The target was a DUF3244 domain-containing protein from an unclassified Bacteroides.

Target sequence: MMKQILLMIGALFIYSLSFSMTQAPGKKIILKGGNTLIPSSSVQVTLDKDKTLTTTFNKDMDNVTITIKKQSGEVISIENMDAKEWDICPTNIPDYKEGEYIIEISTPDGELEGQF

Starting nanobody, numbered sequentially along the chain: QVQLQESGGGTVQPGGSLKLSCSAAPEFLSSSARMGWFRQAPGQEREFVAGIYLRIDRTYYADSVKGRFTISRDNAMNAVYLQMNSVKAEDTAVYYCAARGPSDGFVSRDDFDYWGQGTQVTVSS

Here is the predicted structure of the unmutated complex.
């Protein structure tokens, strides 16, 4: 009786953790590069469970180019925009394989890069 | 046709609180990429108040309401809420709920496809 109760409590706890993790925000992609004019905090990049990579702008940024490519050099997406704070750029990654991709975020003031 | 329905409007004193609700069929809310609140005072253009990106569970706010208003949703995606605290006279407006489906590629924060009919909020002593 007590052993079954502990197993049921453990299973409930595991379900709760799994549920929380599946409902959590997507994986945050670490960005490198940047400078005082375009710090890495200028954008947030997340990869959700549906393998959509979303760039969210944390400030107004003009003449932005977002390039998503494979490490092999194959370009998946290129988009140019003038963005305002809280604009987004979602891109679905077909046939996603972890670690094989690069996102580059370029402006006249500098560049940010992340791997995913 | 999608029908977004706002509720919870009314009269509130300055410094008080009010909670607005926006509801629709659960399957519509669960399939939406983004929900938001806008407001329009008489003689003014409709302005953004708060938004939530449902796929990444991220919220954002107009500068005029930051720290005072909170957008949230329930776990079943039955409703989206706007908690209005420390209200001011300039918060008096008709408040509209808005929604947008998923997209691929760049999307402006103001780009919404579906709109409710609005609910009046009046801040007066």

Every structure and binding change here came from a computational model, and none was measured.

## Step 1: Position 59

We began with T59Y, in CDR2, which left the nanobody an equally good binder in the prediction. Thr59 had only grazed the target's Trp86, and tyrosine did the same, although the pose shifted. The larger ring apparently found nothing more to hold, and the starting design remained the running best.

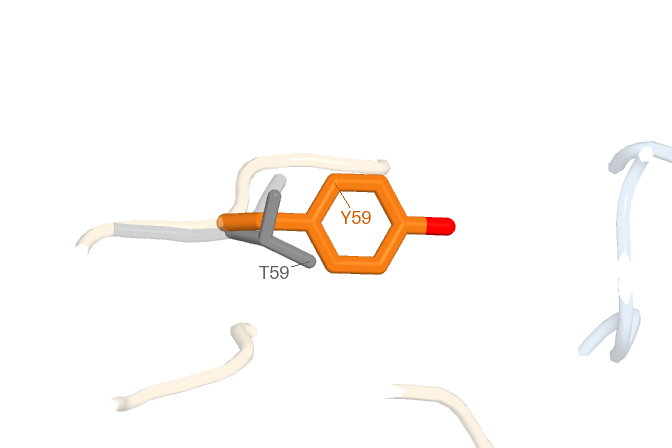
T59Y, with the old binder laid onto the new pose, the old side chain gray and the new one orange; no target residue, otherwise blue, is close enough to be drawn. These views use one predicted model apiece and draw its polar contacts as dashes; the text counts only contacts that most of the models share.

## Step 2: Positions 105, 108 and 109

The G105Y+S108A+R109K variant's predicted grip was far looser than before, and the model could not place it reliably. In CDR3, Gly105 had hydrogen-bonded backbone to backbone with the target's Pro90, while Ser108 skimmed its Asp87. Arg109 had lain against the target's Trp86 and bonded to Glu85 and Asp87. A bulky ring replacing glycine may have distorted the backbone pairing, though any of the three could have contributed.

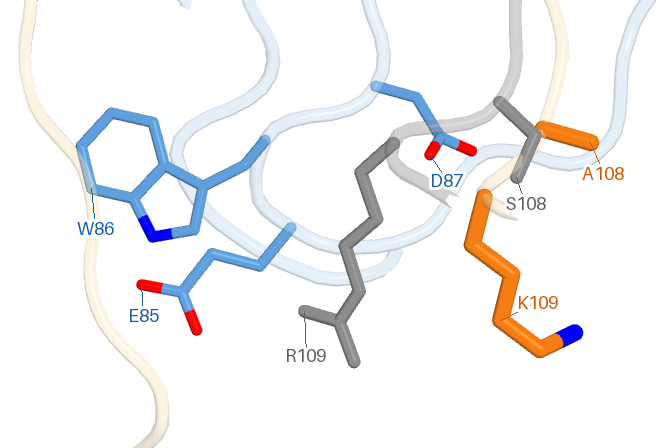
R109K and S108A, laid onto the earlier pose, beside target Glu85, Trp86 and Asp87.

## Step 3: Positions 59, 103 and 108

With T59H+S103F+S108V, the nanobody was expected to bind far worse, and again no trustworthy pose emerged. Thr59 and the CDR3 residues Ser103 and Ser108 had only brushed the target's Trp86, Pro90 and Asp87, respectively. Losing such faint contacts hardly explained the result; perhaps the larger side chains crowded CDR3.

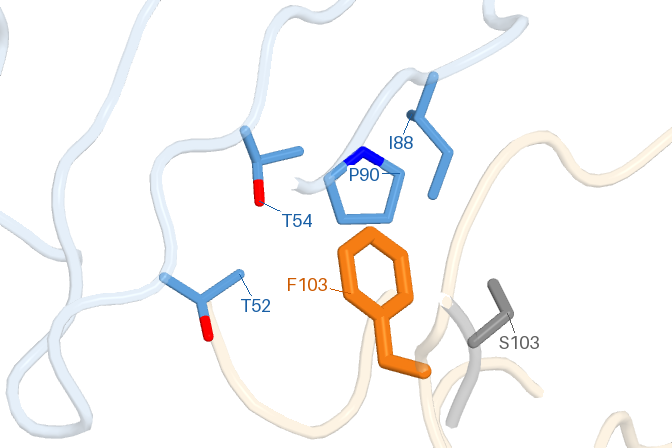
S103F, laid onto the earlier pose, with target Thr52, Thr54, Ile88 and Pro90.

## Step 4: Positions 32, 53 and 106

The modelled complex bearing S32V+Y53H+F106I was likely far looser than with the running best, and its geometry was uncertain. Ser32, in CDR1, had made no lasting contact. But Tyr53, in CDR2, had bonded to the backbone of the target's Trp86 and rested on Ile88. Phe106, in CDR3, had covered target Phe57, Met81, Ala83, Asp87 and Cys89. Shrinking both aromatic residues plausibly removed too much packing.

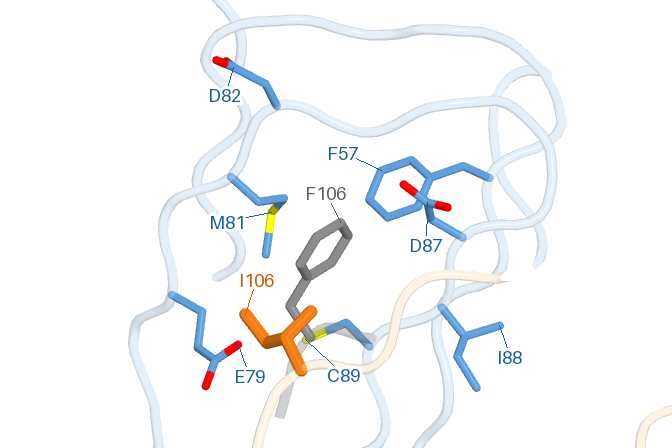
F106I, laid onto the earlier pose, among target residues including Phe57, Met81, Asp87 and Cys89.

## Step 5: Positions 33, 58 and 106

A33M+R58I+F106Y strengthened predicted binding and became the running best. In CDR1, Met33 just reached the target's Ile88 and Pro90, where alanine had made no steady contact. In CDR2, Ile58 gave up arginine's contacts with target Gln44 and Asn58 but stayed against Thr56 and Trp86.

Tyr106 still covered the target's Met81, Ala83 and Asp87, and now hydrogen-bonded to Asp87 and the Asp82 backbone, replacing a backbone bond to Glu79. A ring with a polar tip seemed suited to this partly greasy, partly acidic patch, but the three substitutions shared the credit.

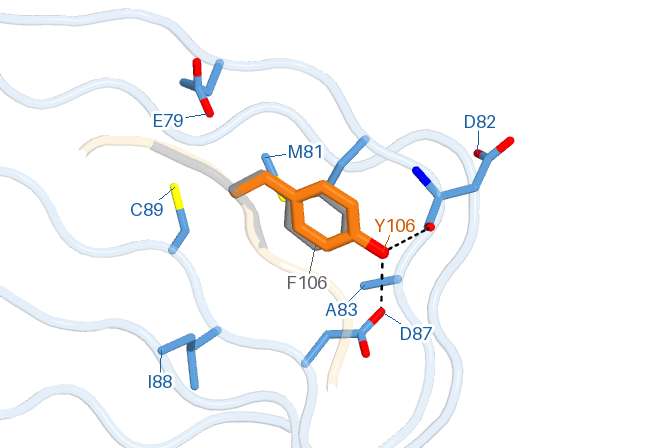
F106Y among target residues including Met81, Asp82, Ala83 and Asp87.

## Step 6: Positions 58 and 60

The I58V+Y60W variant's computed engagement with the target likely remained steady. In CDR2, the shorter Val58 lost the target's Thr56 but kept Trp86, and Trp60 leaned on Trp86 as tyrosine had. This surface seemed to accept some variation in hydrophobic shape. The running best stood.

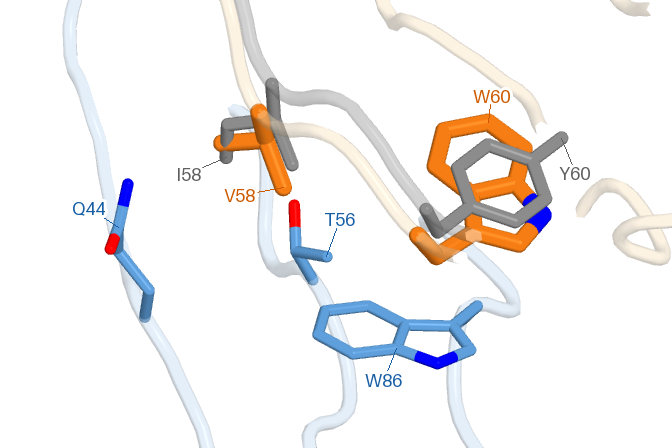
I58V and Y60W beside target Gln44, Thr56 and Trp86.

## Step 7: Position 108

S108G left the nanobody about as good a binder, by prediction, and was not kept. Glycine, like serine, only skimmed the target's Asp87, suggesting that this CDR3 hydroxyl contributed little.

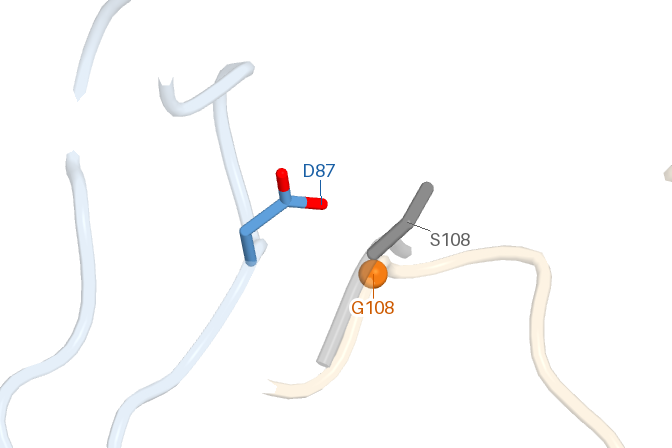
S108G beside target Asp87.

## Step 8: Position 102

The P102R variant's modelled grip was tighter than before. Pro102, in CDR3, had made no consistent contact, whereas arginine formed a salt bridge with Asp50, in a target loop. The binder's Asp104 also settled against the target's Thr91. A long, positive side chain suited that acidic partner, and removing proline may have helped the loop adjust. This single substitution was carried into the running best.

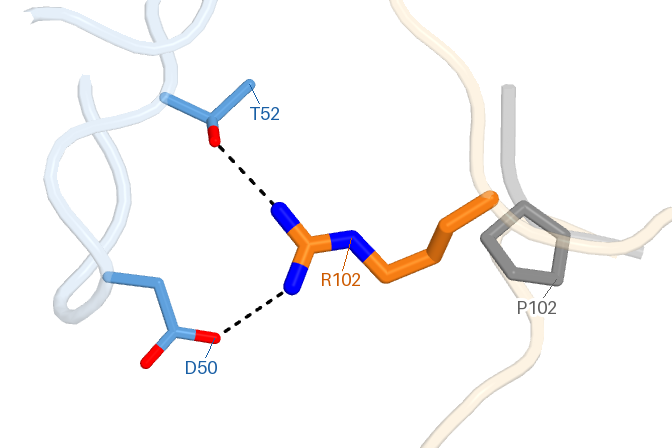
P102R with target Asp50 and Thr52.

## Step 9: Positions 54 and 106

With L54F+Y106K, the nanobody was predicted to bind far worse, and it could not be positioned with confidence. Leu54, in CDR2, had had no steady partner, while Tyr106 had supplied both packing and hydrogen bonds around the target's Asp87. Losing that ring may have hurt, but so might the added bulk at 54, and this step could not separate them.

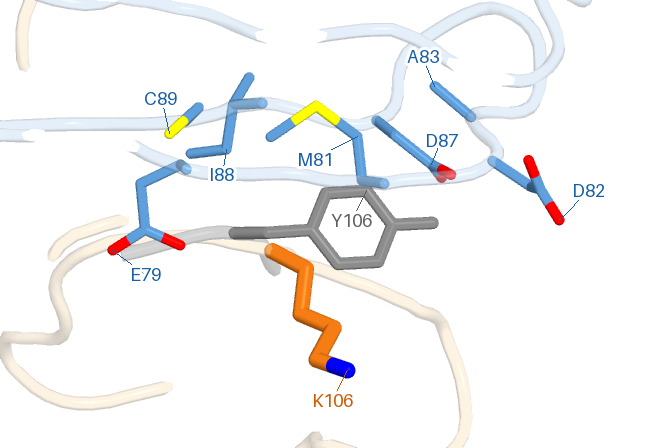
Y106K, laid onto the earlier pose, among target residues including Met81, Asp82 and Asp87.

## Step 10: Position 104

The computed complex bearing D104G was likely looser than with the running best. In CDR3, Asp104 had rested on the target's Thr91 and hydrogen-bonded to the Asn92 backbone. Glycine lost both contacts and merely brushed Pro90. The side chain probably fastened this part of the loop, so we kept aspartate.

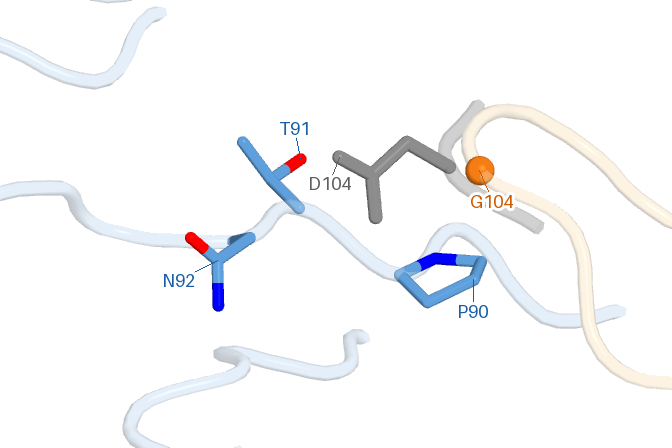
D104G with target Pro90, Thr91 and Asn92.

## Step 11: Positions 34 and 55

R34S+R55S strengthened binding in the model and became the running best. Position 34, in CDR1, had no stable target contact before or after. In CDR2, Arg55 had formed salt bridges with the target's Asp48 and Asp50; serine instead sat against Asp48 and hydrogen-bonded to it.

The contacts alone did not explain a gain from giving up salt bridges. Perhaps, with the binder's Arg102 already at Asp50, fewer arginines meant less crowding and repulsion. Neither substitution was tried alone.

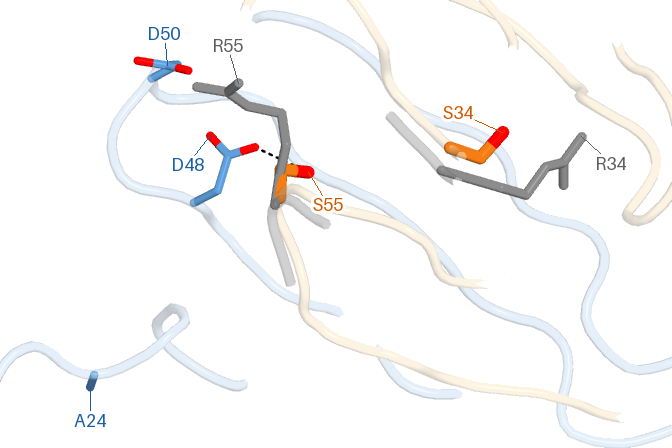
R55S and R34S with target Ala24, Asp48 and Asp50.

## Step 12: Positions 29 and 103

The L29I+S103T variant's predicted engagement likely held steady. Position 29, in CDR1, still had no regular partner, and Thr103 grazed the target's Pro90 as serine had. The binder's Arg102 picked up a salt bridge to target Asp48, without evident benefit. Neither conservative substitution was kept.

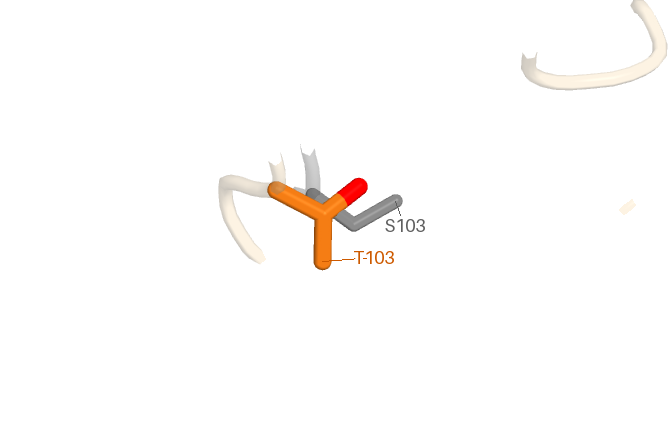
S103T, with no target residue close enough to be drawn.

## Step 13: Positions 102 and 108

R102N+S108E left the nanobody a much weaker binder by prediction, with no dependable pose. Asparagine removed the positive charge that had paired with the target's Asp50. Glutamate introduced a negative one where Ser108 had skimmed the target's Asp87. Both CDR3 changes plausibly worked against this acidic surface.

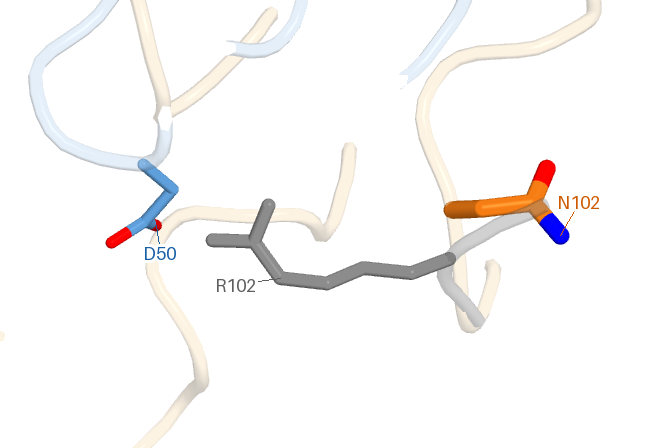
R102N, laid onto the earlier pose, with target Asp50.

## Step 14: Positions 104 and 106

The D104N+Y106W variant's computed grip was looser than before. Asn104 preserved aspartate's contacts. Trp106 kept the target's Met81 and the bond to Asp87, but lost Phe57, Ala83 and the bond to Asp82. In CDR2, Ser55 lost its bond to target Asp48, and Ile58 left Thr56. The larger ring may have nudged the binder out of place, although the lost charge at 104 could also have mattered.

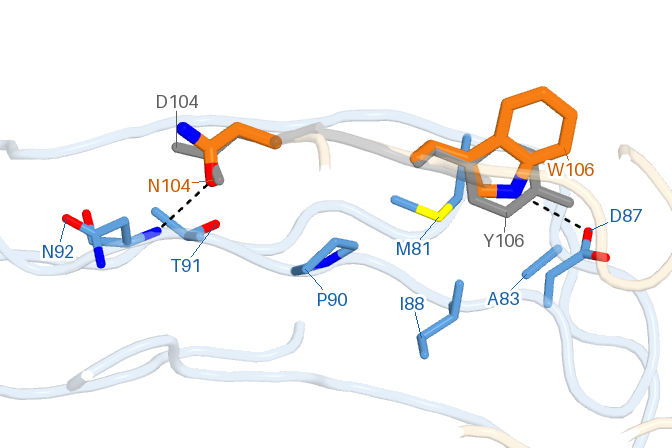
Y106W and D104N among target residues including Met81, Asp87, Thr91 and Asn92.

## Step 15: Position 106

With Y106R alone, the nanobody was expected to bind worse. Of tyrosine's partners on the target, arginine retained only Met81. New packing by the binder's Asp57 on target Pro25, and its Val107 on target Pro90, did not compensate. Despite the nearby acids, positive charge apparently could not replace the ring and its hydrogen bonds.

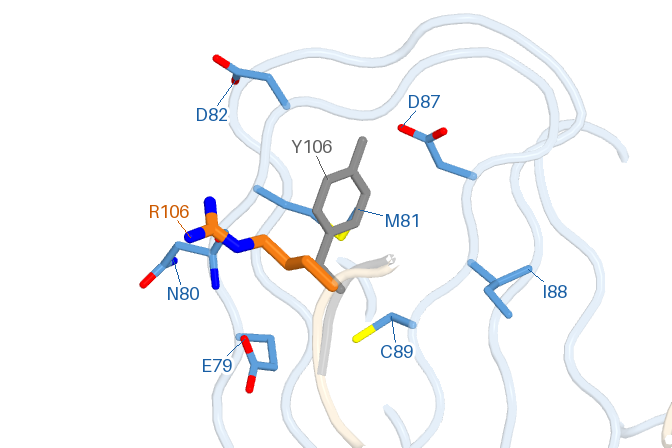
Y106R among target residues including Glu79, Met81, Asp82 and Asp87.

## Step 16: Positions 53 and 60

The predicted complex bearing Y53W+Y60Q was likely far looser than with the running best. Trp53 still lay on the target's Ile88 but lost the hydrogen bond to the Trp86 backbone. Gln60 still touched Trp86, though without an aromatic face. Ser55 also came away from target Asp48, and Ile58 from Thr56, suggesting that the pair had unseated much of CDR2.

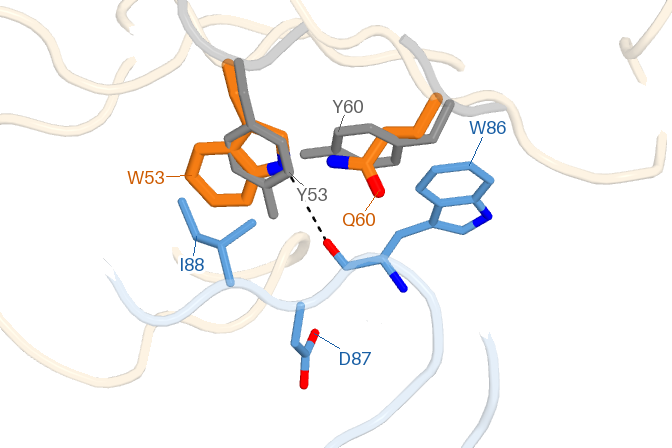
Y53W and Y60Q with target Trp86, Asp87 and Ile88.

## Step 17: Position 33

M33L left modelled binding essentially unchanged. Methionine had brushed the target's Ile88 and Pro90, whereas leucine packed against Ile88, and the binder's Arg102 again reached target Asp48. Either hydrophobic side chain seemed adequate, and methionine stayed.

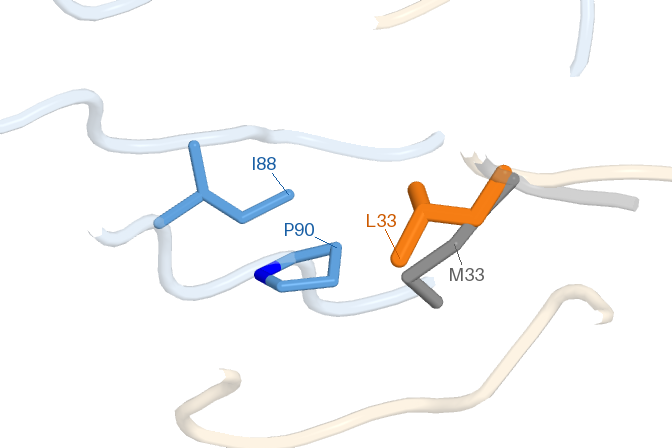
M33L beside target Ile88 and Pro90.

## Step 18: Positions 106 and 107

The Y106K+V107I variant's engagement was predicted to remain about steady, so the running best stood. Lys106 kept only the target's Met81 and the Asp82 backbone bond. Ile107 preserved valine's backbone pairing and packing with target Ile88 and extended onto Pro90. The binder's Met33 also packed on Pro90, and its Asp57 on target Pro25.

That extra packing may have offset the missing ring. Lysine at 106 was therefore tolerable in this setting, which suggested that it alone did not account for step 9.

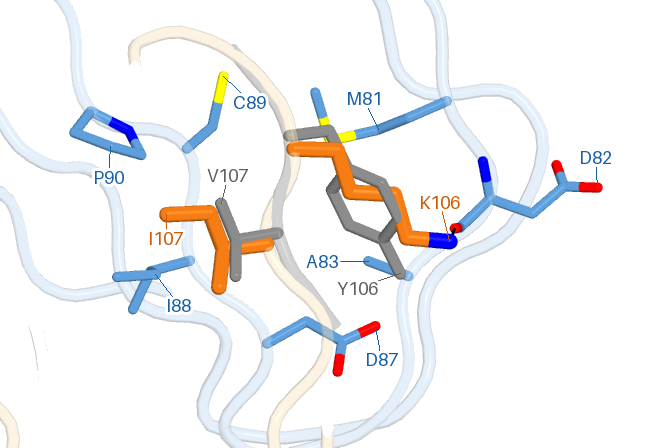
Y106K and V107I among target residues including Met81, Asp82, Ile88 and Pro90.

## What the predictions favored

The best design came from step 11 and carried A33M+R34S+R55S+R58I+P102R+F106Y. It had a confidently modelled interface and was predicted to bind far better than the starting nanobody.

Final sequence: QVQLQESGGGTVQPGGSLKLSCSAAPEFLSSSMSMGWFRQAPGQEREFVAGIYLSIDITYYADSVKGRFTISRDNAMNAVYLQMNSVKAEDTAVYYCAARGRSDGYVSRDDFDYWGQGTQVTVSS

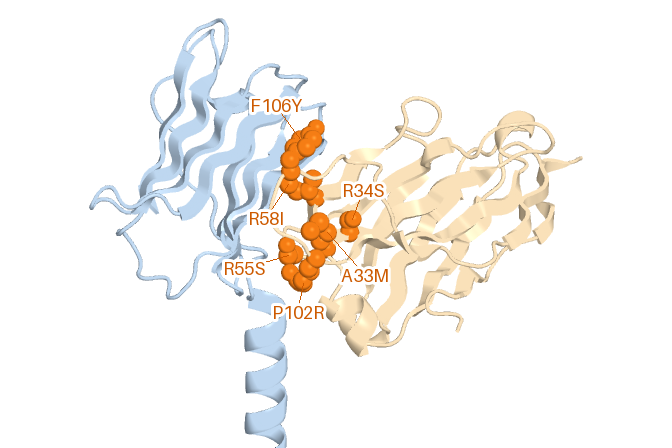
The final complex, with the target pale blue, the binder pale orange and side chains that differ from the start as orange spheres.

The predictions favored a CDR3 laid along the target's strand from Trp86 to Asn92. Gly105 and Val107 paired with its backbone, Arg109 rested on Trp86, and position 104 needed a side chain, with aspartate preferred, to reach Thr91 and Asn92. Tyrosine at 106 offered the most convincing mix of packing and hydrogen bonding, and arginine at 102 matched the target's Asp50.

In CDR2, they favored Tyr53 for its bond to the target's Trp86 backbone, with a branched hydrophobic residue at 58 and an aromatic one at 60 against that tryptophan. A small, polar Ser55 met target Asp48, while Ile56 covered target Thr46 and Thr54.

The clearest things to avoid were glycine at 104 and arginine at 106. Bulk at 103 or 105, an acid at 108 and replacement of Tyr53 also looked risky, though each was seen only in combination. This acidic target seemed to reward a well-placed positive charge, supported by close packing, more than it rewarded additional arginines.